# Mutating a minibinder against a SnoaL-like domain-containing protein

The target is a SnoaL-like domain-containing protein: MSSSTGSVDAVTVAQLHQLYGRQSHLIDGGDAAGWAQTFTDDGEFHSPSYPEPVAGTDALIAFAERFHTRARAANEVHRHVITNVVIDEVRDGAATVRAYLQIVATSIGGDSRLVRMTTLTDRVVPVGDRWRIARRDIRRDDAA

The starting binder is: MTFEELPEEEKKEVRQAIYEPILDIFEARLQALAKEIEETGSEEAKKAFEEVSKTYIILLDLGYGPNDDDYDI

A model of the two together, with the target as the first chain:
């Protein structure tokens, strides 16, 4: 039984899973510009760890470059593991998405460890033929 | 009031203010070296990256500590 007023169609679900999968490969592979382009041009990254959001393509690129530089300097491989993706609502073309985001760091020659367990809430919008994140809000499990 | 008398959160803020400009210089150098490695495969650049990284990690720990919030991307 399908309802067009309350249902998220299967194509939208598949497209959003592709967005998140591709986004993780981009940041984990050091493609800061590609990662930033998974956000809209004025996209915002909000985390309780920072007093101000990271906003706009140039700032998002610099943010991802800093992360990658630090990981490489520490001789680590990082994996952004996004799971438990739920599309809460699609309204006026925009989607609200929640997911878990785990960051696993692996020391070259050493162990893998879970360094962050977070949840994300994204507002995603269509831009051309793709979904892009207009706003991401991070909540850390280790935060009070 | 001396530095040692400050609350721990304020000590952290002072340490970050001291180390952030230094970290910026090191990050710019590491990024330039990383780009050279990507473009040329230079073994000299790879070695320089490794050497600069050792100092950078020490400075990062002094300013932020190993569990700092920079993992939130």
């Amino acid at each position: 039984m399908s309802s067009s007023t309350g249902s998220v169609d299967a194509v939208t679900v598949a497209q959003l899973h592709q967005l998140y999968g591709r986004q993780s490969h981009l940041i984990d592979g050091g493609d800061a510009a590609g990662w930033a382009q998974t956000f809209t041009d004025d996209g915002e990254f909000h985390s309780p760890s920072y007093p101000e959001p990271v906003a706009g393509t140039d700032a998002l690129i610099a943010f991802a470059e800093r992360f990658h530089t630090r990981a490489r300097a520490a001789n680590e491989v990082h994996r952004h593991v996004i799971t438990n993706v739920v599309i809460d609502e699609v309204r006026d073309g925009a989607a609200t998405v929640r997911a878990y985001l785990q960051i696993v760091a692996t020391s070259i020659g050493g162990d893998s460890r879970l360094v962050r367990m977070t949840t994300l809430t994204d507002r995603v919008v269509p831009v051309g033929d793709r979904w892009r994140i207009a706003r991401r809000d991070i909540r850390r499990d280790d935060a009070a | 009031m001396t530095f040692e008398e400050l609350p721990e959160e304020e000590k952290k803020e002072v340490r970050q203010a001291i180390y952030e400009p230094i970290l910026d210089i090191f990050e710019a150098r590491l990024q330039a070296l990383a780009k050279e490695i990507e473009e040329t495969g230079s073994e000299e650049a790879k070695k320089a990256f490794e050497e600069v990284s050792k100092t950078y990690i020490i400075l990062l720990d002094l300013g932020y500590g190993p569990n700092d919030d920079d993992y939130d991307i």

Every complex described here is a computer model, and the binding outcomes are predicted from those models rather than measured.

1. The first mutant carries A34D in the binder's first helix, where Ala34 only grazes the target's Arg72. The mutation is predicted to stabilize the complex, and the mutant becomes the running best. Asp34 forms a salt bridge with Arg72, so the gain probably comes from placing a negative charge beside a positive one that alanine cannot use.

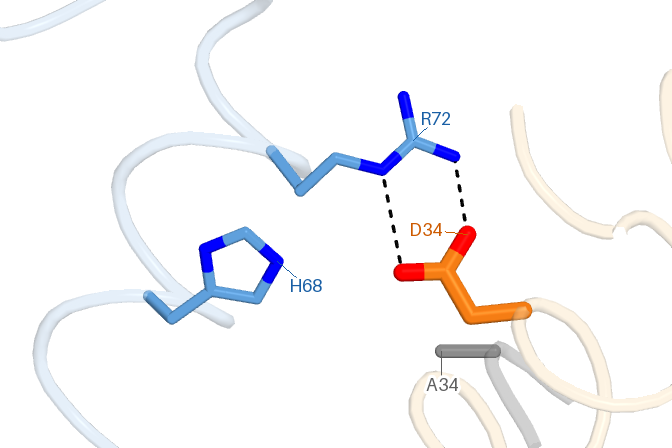
A34D beside the target's His68 and Arg72, with the old side chain in gray, the new one in orange and target residues in blue. These views use one predicted model apiece and draw its polar contacts as dashes; the text follows the consensus of the predictions, so the two can differ.

2. Next come E20N in the first helix and L60F in the second. Glu20 makes a salt bridge with the target's Arg66, while Leu60 rests against its Arg70. The pair is predicted to stabilize the complex, and both are kept. Asn20 hydrogen-bonds to Arg66, with backbone involvement, and Phe60 lies against both arginines. An aromatic face suits arginine's flat, charged end, which may help, though neither mutation can take the credit alone.

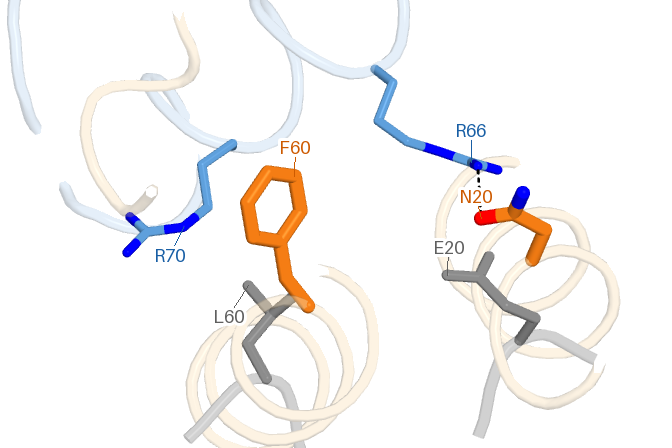
L60F and E20N with the target's Arg66 and Arg70.

3. Y71F removes a hydroxyl from the binder's tail loop, where Tyr71 sits among the target's Tyr50, Phe63, Arg66 and Phe67. Predicted stability is about the same, so the running best stands. Phe71 stays with Arg66 and Phe67, meets the target's Arg70 and makes a backbone hydrogen bond with its Arg116. The hydroxyl seems dispensable here as long as the ring remains.

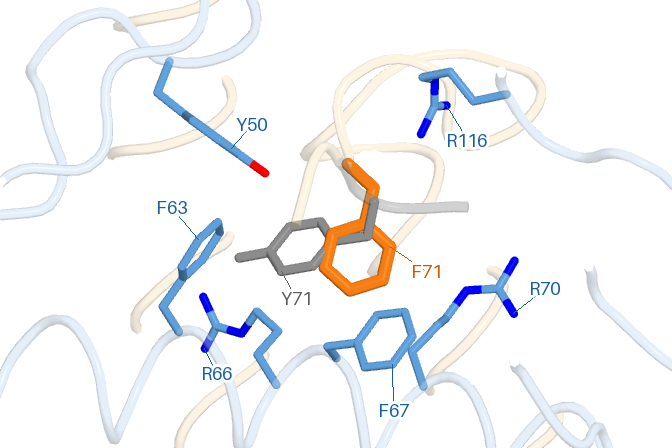
Y71F among the target's Tyr50, Phe63, Arg66, Phe67, Arg70 and Arg116.

4. In the second helix, I57K replaces an isoleucine that nestles against the target's Arg70, Ala73 and Ala74. This is predicted to destabilize the complex greatly, and Ile57 stays. Lys57 keeps only a glancing contact with Arg70. The likely cost is twofold: a snug hydrophobic fit is lost, and a positive charge arrives next to an arginine.

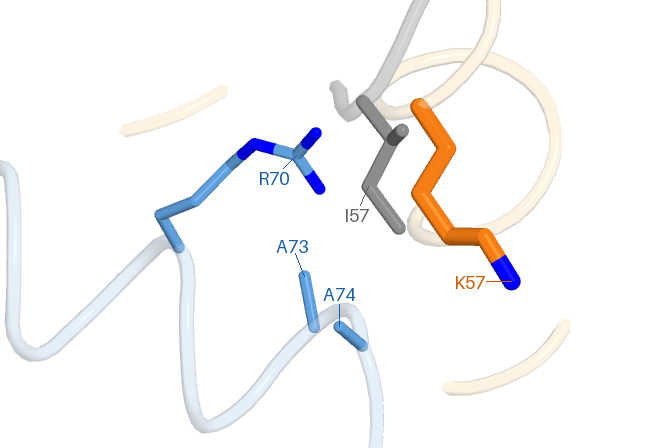
I57K facing the target's Arg70, Ala73 and Ala74.

5. I73K makes the same swap at the binder's last residue, which is tucked among the target's Ile27, Trp35, Phe63, Ala64 and Phe67. The mutation is predicted to destabilize the complex and is dropped. Of those partners, Lys73 retains only Phe67. This nonpolar pocket probably offers little to compensate a charged group for leaving water.

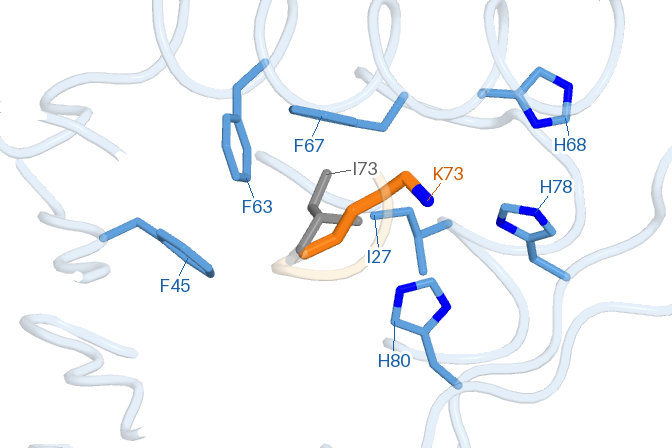
I73K with target residues including Ile27, Phe45, Phe63 and Phe67.

6. S53W puts a tryptophan in the second helix, where Ser53 touches the target's Ala73. A large destabilization is predicted, so serine remains. The mutant cannot be placed reliably on the target, leaving no new contacts to interpret. One plausible explanation is that the helices approach too closely here to admit so large a ring.

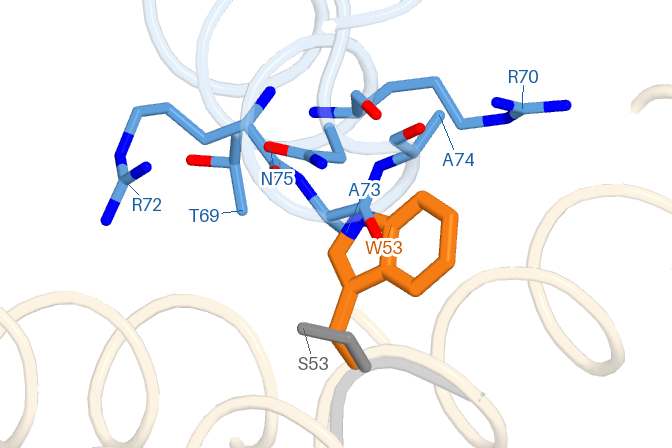
S53W, overlaid on the earlier design's pose, near the target's Thr69, Arg70, Arg72, Ala73, Ala74 and Asn75.

7. This mutant combines Y56K in the second helix with Y71E in the tail. Tyr56 lies across the target's Thr69, Arg70 and Ala73, and Tyr71 contacts its Tyr50, Phe63, Arg66 and Phe67. Together the mutations are predicted to destabilize the complex severely, and neither is kept. No trustworthy bound arrangement emerges. Trading aromatic rings for flexible, charged side chains probably undoes packing, but each position's share of the damage is unknown.

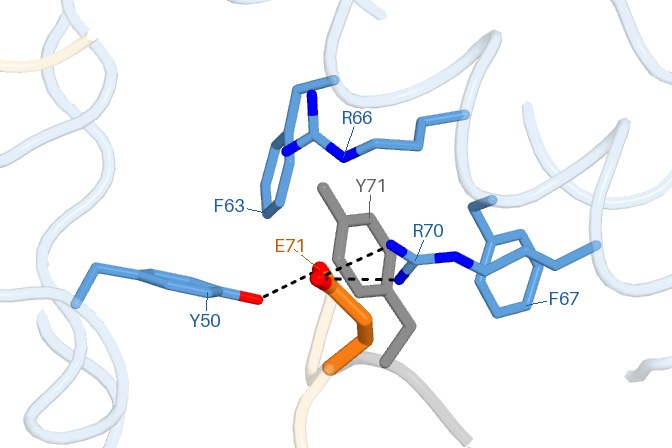
Y71E with the target's Tyr50, Phe63, Arg66, Phe67 and Arg70.

8. N20E restores the starting glutamate, while F49Y adds a hydroxyl in the second helix. Beforehand, Asn20 hydrogen-bonds to the target's Arg66 and Phe49 leans on its Arg72. The combination is predicted to destabilize the complex, leaving the running best unchanged. Glu20 regains its salt bridge and Tyr49 still meets Arg72, so the contacts reveal no clear culprit. Asparagine's hydrogen bonds may suit this spot better, or the added hydroxyl may carry a cost.

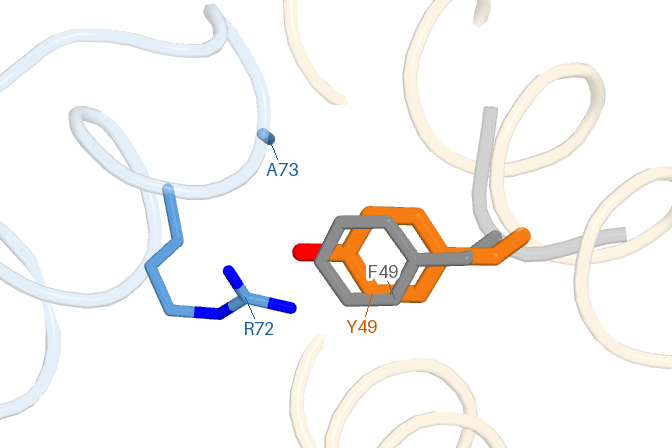
F49Y beside the target's Arg72 and Ala73.

9. L23M alters a first-helix leucine that presses against the target's Arg66. It is predicted to destabilize the complex, so Leu23 is retained. Met23 finds no lasting partner, the binder shifts on the target, and its Asn20 loses hydrogen bonding to Arg66. Branched leucine may brace this region in a way that the more flexible methionine cannot, even though both are hydrophobic.

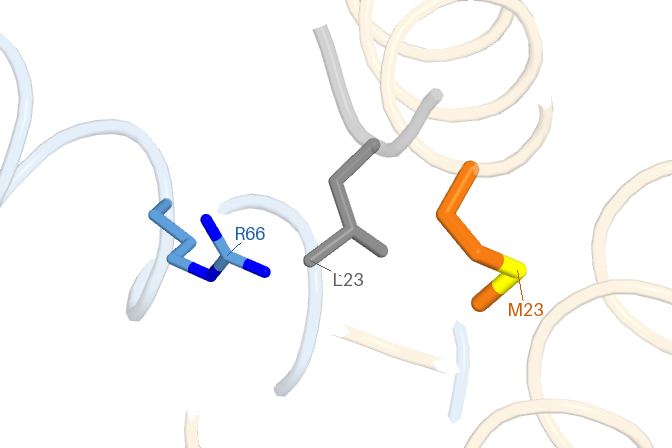
L23M next to the target's Arg66.

10. One helical turn along, E27W replaces a glutamate that contacts the target's Arg66 and Thr69 and pairs with the arginine's charge. The mutation is predicted to destabilize the complex strongly and is discarded. Where this mutant would sit is uncertain. Losing the salt bridge while forcing a bulky ring into the interface could account for the result.

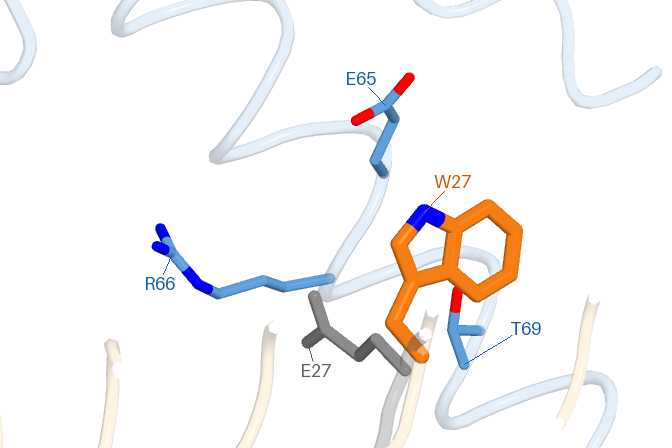
E27W near the target's Glu65, Arg66 and Thr69.

11. L30F and Y64R change one residue in each helix. Leu30 touches the target's Thr69, and Tyr64 rests on its Tyr50 and Arg66. These mutations are predicted to destabilize the complex, and the running best holds. Phe30 still reaches Thr69, but Arg64 only skims the target's Tyr50, Arg66 and Phe67, and the binder's Tyr71 changes partners. A positive charge near Arg66 may be unwelcome, although the larger Phe30 could also contribute.

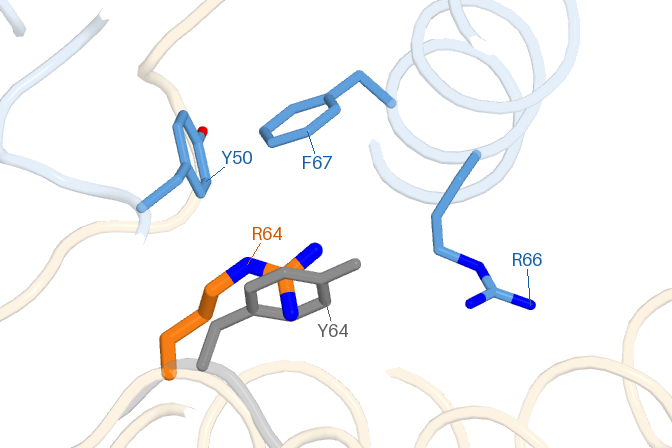
Y64R with the target's Tyr50, Arg66 and Phe67.

12. E9M sits early in the first helix, where Glu9 makes only faint contact with the target's Tyr50 and Pro51. The mutation is predicted to stabilize the complex and joins the running best. Met9 settles against both loop residues, and the binder's Lys12 gains a hydrogen bond to the backbone of the target's Ser49. Tyrosine and proline rings offer a largely nonpolar surface, which probably suits methionine better than a carboxylate.

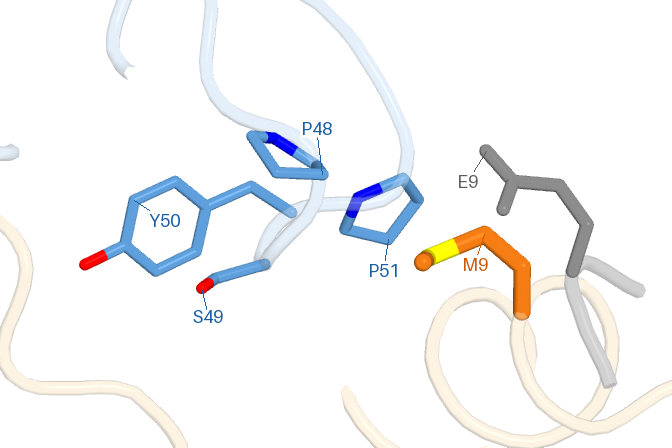
E9M alongside the target's Pro48, Ser49, Tyr50 and Pro51.

13. This mutant pairs E13R in the first helix with D68G in the tail. Glu13 touches the target's Pro51 and lies near its Glu52. Asp68 has a salt bridge to the target's Arg113, contact with its Val115 and a backbone hydrogen bond with its Arg116. The pair is predicted to stabilize the complex, and both carry forward. Arg13 keeps the Pro51 contact and forms a salt bridge with Glu52, whereas Gly68 hardly engages the target. Turning repulsion into attraction is the likeliest benefit, but glycine's effect is not tested separately.

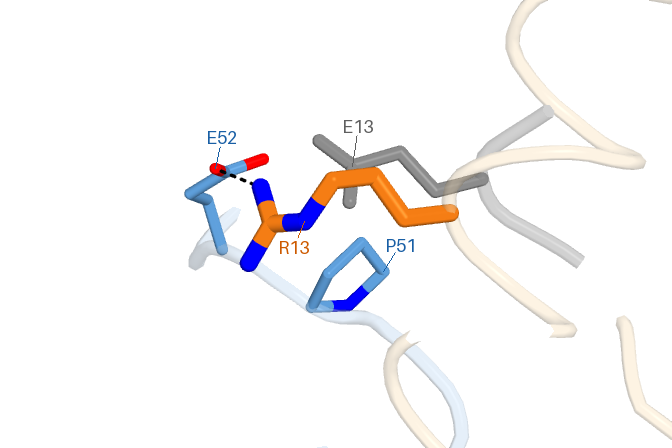
E13R beside the target's Pro51 and Glu52.

14. D34G and F60Y revisit two helix positions. Asp34 pairs with the target's Arg72, and Phe60 lies against its Arg66 and Arg70. The double mutation is predicted to destabilize the complex and is set aside. Tyr60 keeps both arginine contacts, while Gly34 loses the salt bridge. That loss, along with glycine's tendency to loosen helices, is a plausible cause and agrees with the first mutant, though Tyr60 cannot be cleared.

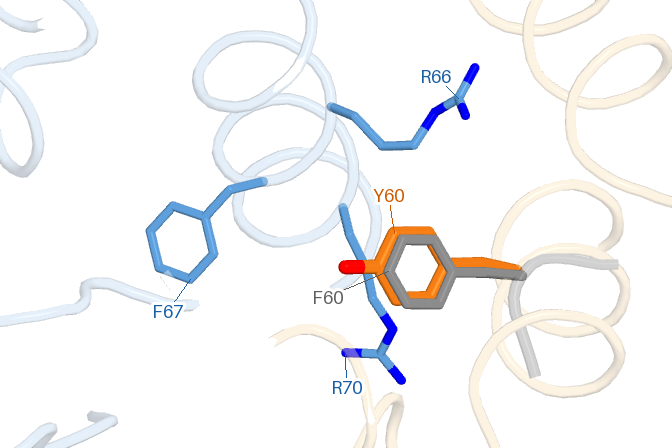
F60Y with the target's Arg66, Phe67 and Arg70.

15. E27D and Y64V each shorten a helix side chain. Glu27 touches the target's Thr69 and forms a salt bridge with its Arg66, while Tyr64 now only brushes its Tyr50 and Arg66. The changes are predicted to destabilize the complex, so neither is adopted. Asp27 keeps the salt bridge but no longer reaches Thr69, and Val64 has no consistent contact. Reach may matter as well as charge at position 27, or valine may fit the second helix poorly.

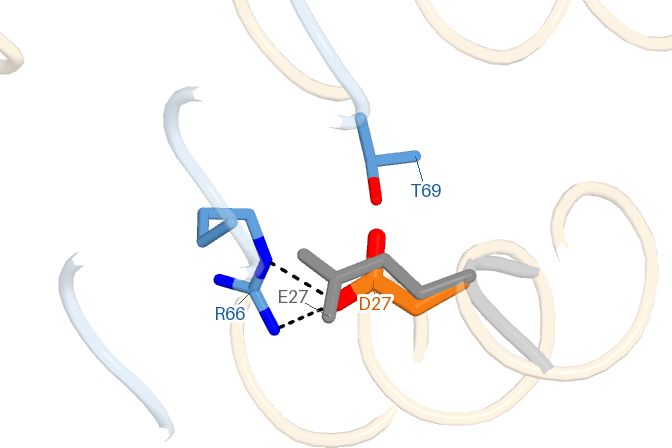
E27D near the target's Arg66 and Thr69.

16. D69K and D72P both fall in the tail. Asp69 makes backbone hydrogen bonds with the target's Arg116 and Arg140, plus a salt bridge to Arg116. Asp72 pairs with both arginines and hydrogen-bonds to the target's Ser47, Ser49 and Tyr50. The mutations are predicted to destabilize the complex, and both aspartates stay. Lys69 holds only the backbone bond with Arg140, and Pro72 rests against the target's Phe45, Tyr50 and Phe63. This nonpolar contact apparently cannot replace the lost polar network.

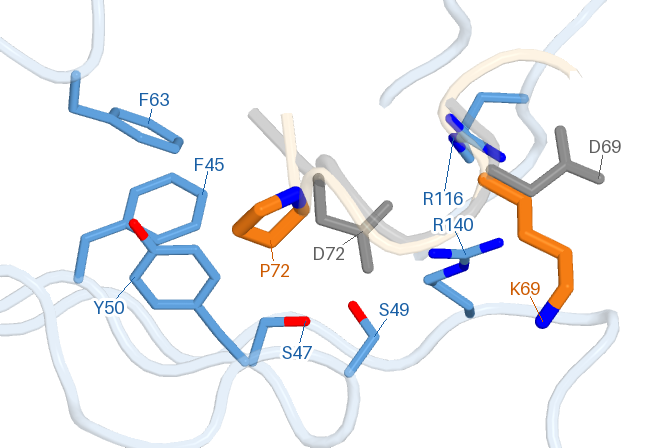
D72P and D69K among the target's Phe45, Ser47, Ser49, Tyr50, Phe63, Arg116 and Arg140.

The best design overall is mutant 13, which carries E9M, E13R, E20N, A34D, L60F and D68G. Together these are predicted to stabilize the complex greatly compared with the starting binder.

Its sequence is: MTFEELPEMEKKRVRQAIYNPILDIFEARLQALDKEIEETGSEEAKKAFEEVSKTYIILFDLGYGPNGDDYDI

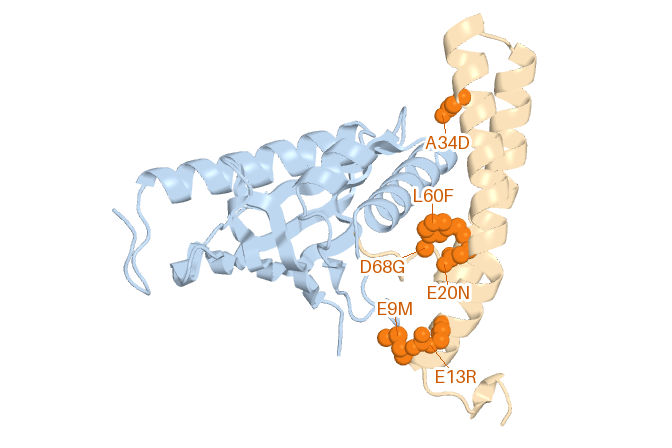
The whole final complex, with the target in pale blue, the binder in pale orange and side chains that differ from the start as orange spheres.

So what does this target want from a binder? Along the target helix bearing Arg66, Arg70 and Arg72, the predictions favor acidic partners combined with close packing. On the binder, Asp24, Glu27, Asp34 and Asp61 supply the charges and Asn20 adds hydrogen bonds. Branched hydrophobic residues are favored at positions 23 and 57, alongside aromatic rings at 49, 56 and 60 and a small side chain at 53.

At the target loop running from Ser49 to Glu52, the favored binder has a nonpolar Met9 and a positive Arg13. In the binder's tail, the models favor aspartates at 69 and 72 facing the target's Arg116 and Arg140, either tyrosine or phenylalanine at 71, and a hydrophobic Ile73 in the pocket lined by the target's Trp35, Phe63 and Phe67. Preferences drawn from paired mutations or from contacts alone are the less certain ones.

The predictions argue against lysine at the binder's hydrophobic positions 57 and 73, tryptophan at 27 or 53, and removing the acids that face the target's arginines. Even a mild swap such as L23M can lower predicted stability, so side-chain shape deserves as much attention as charge.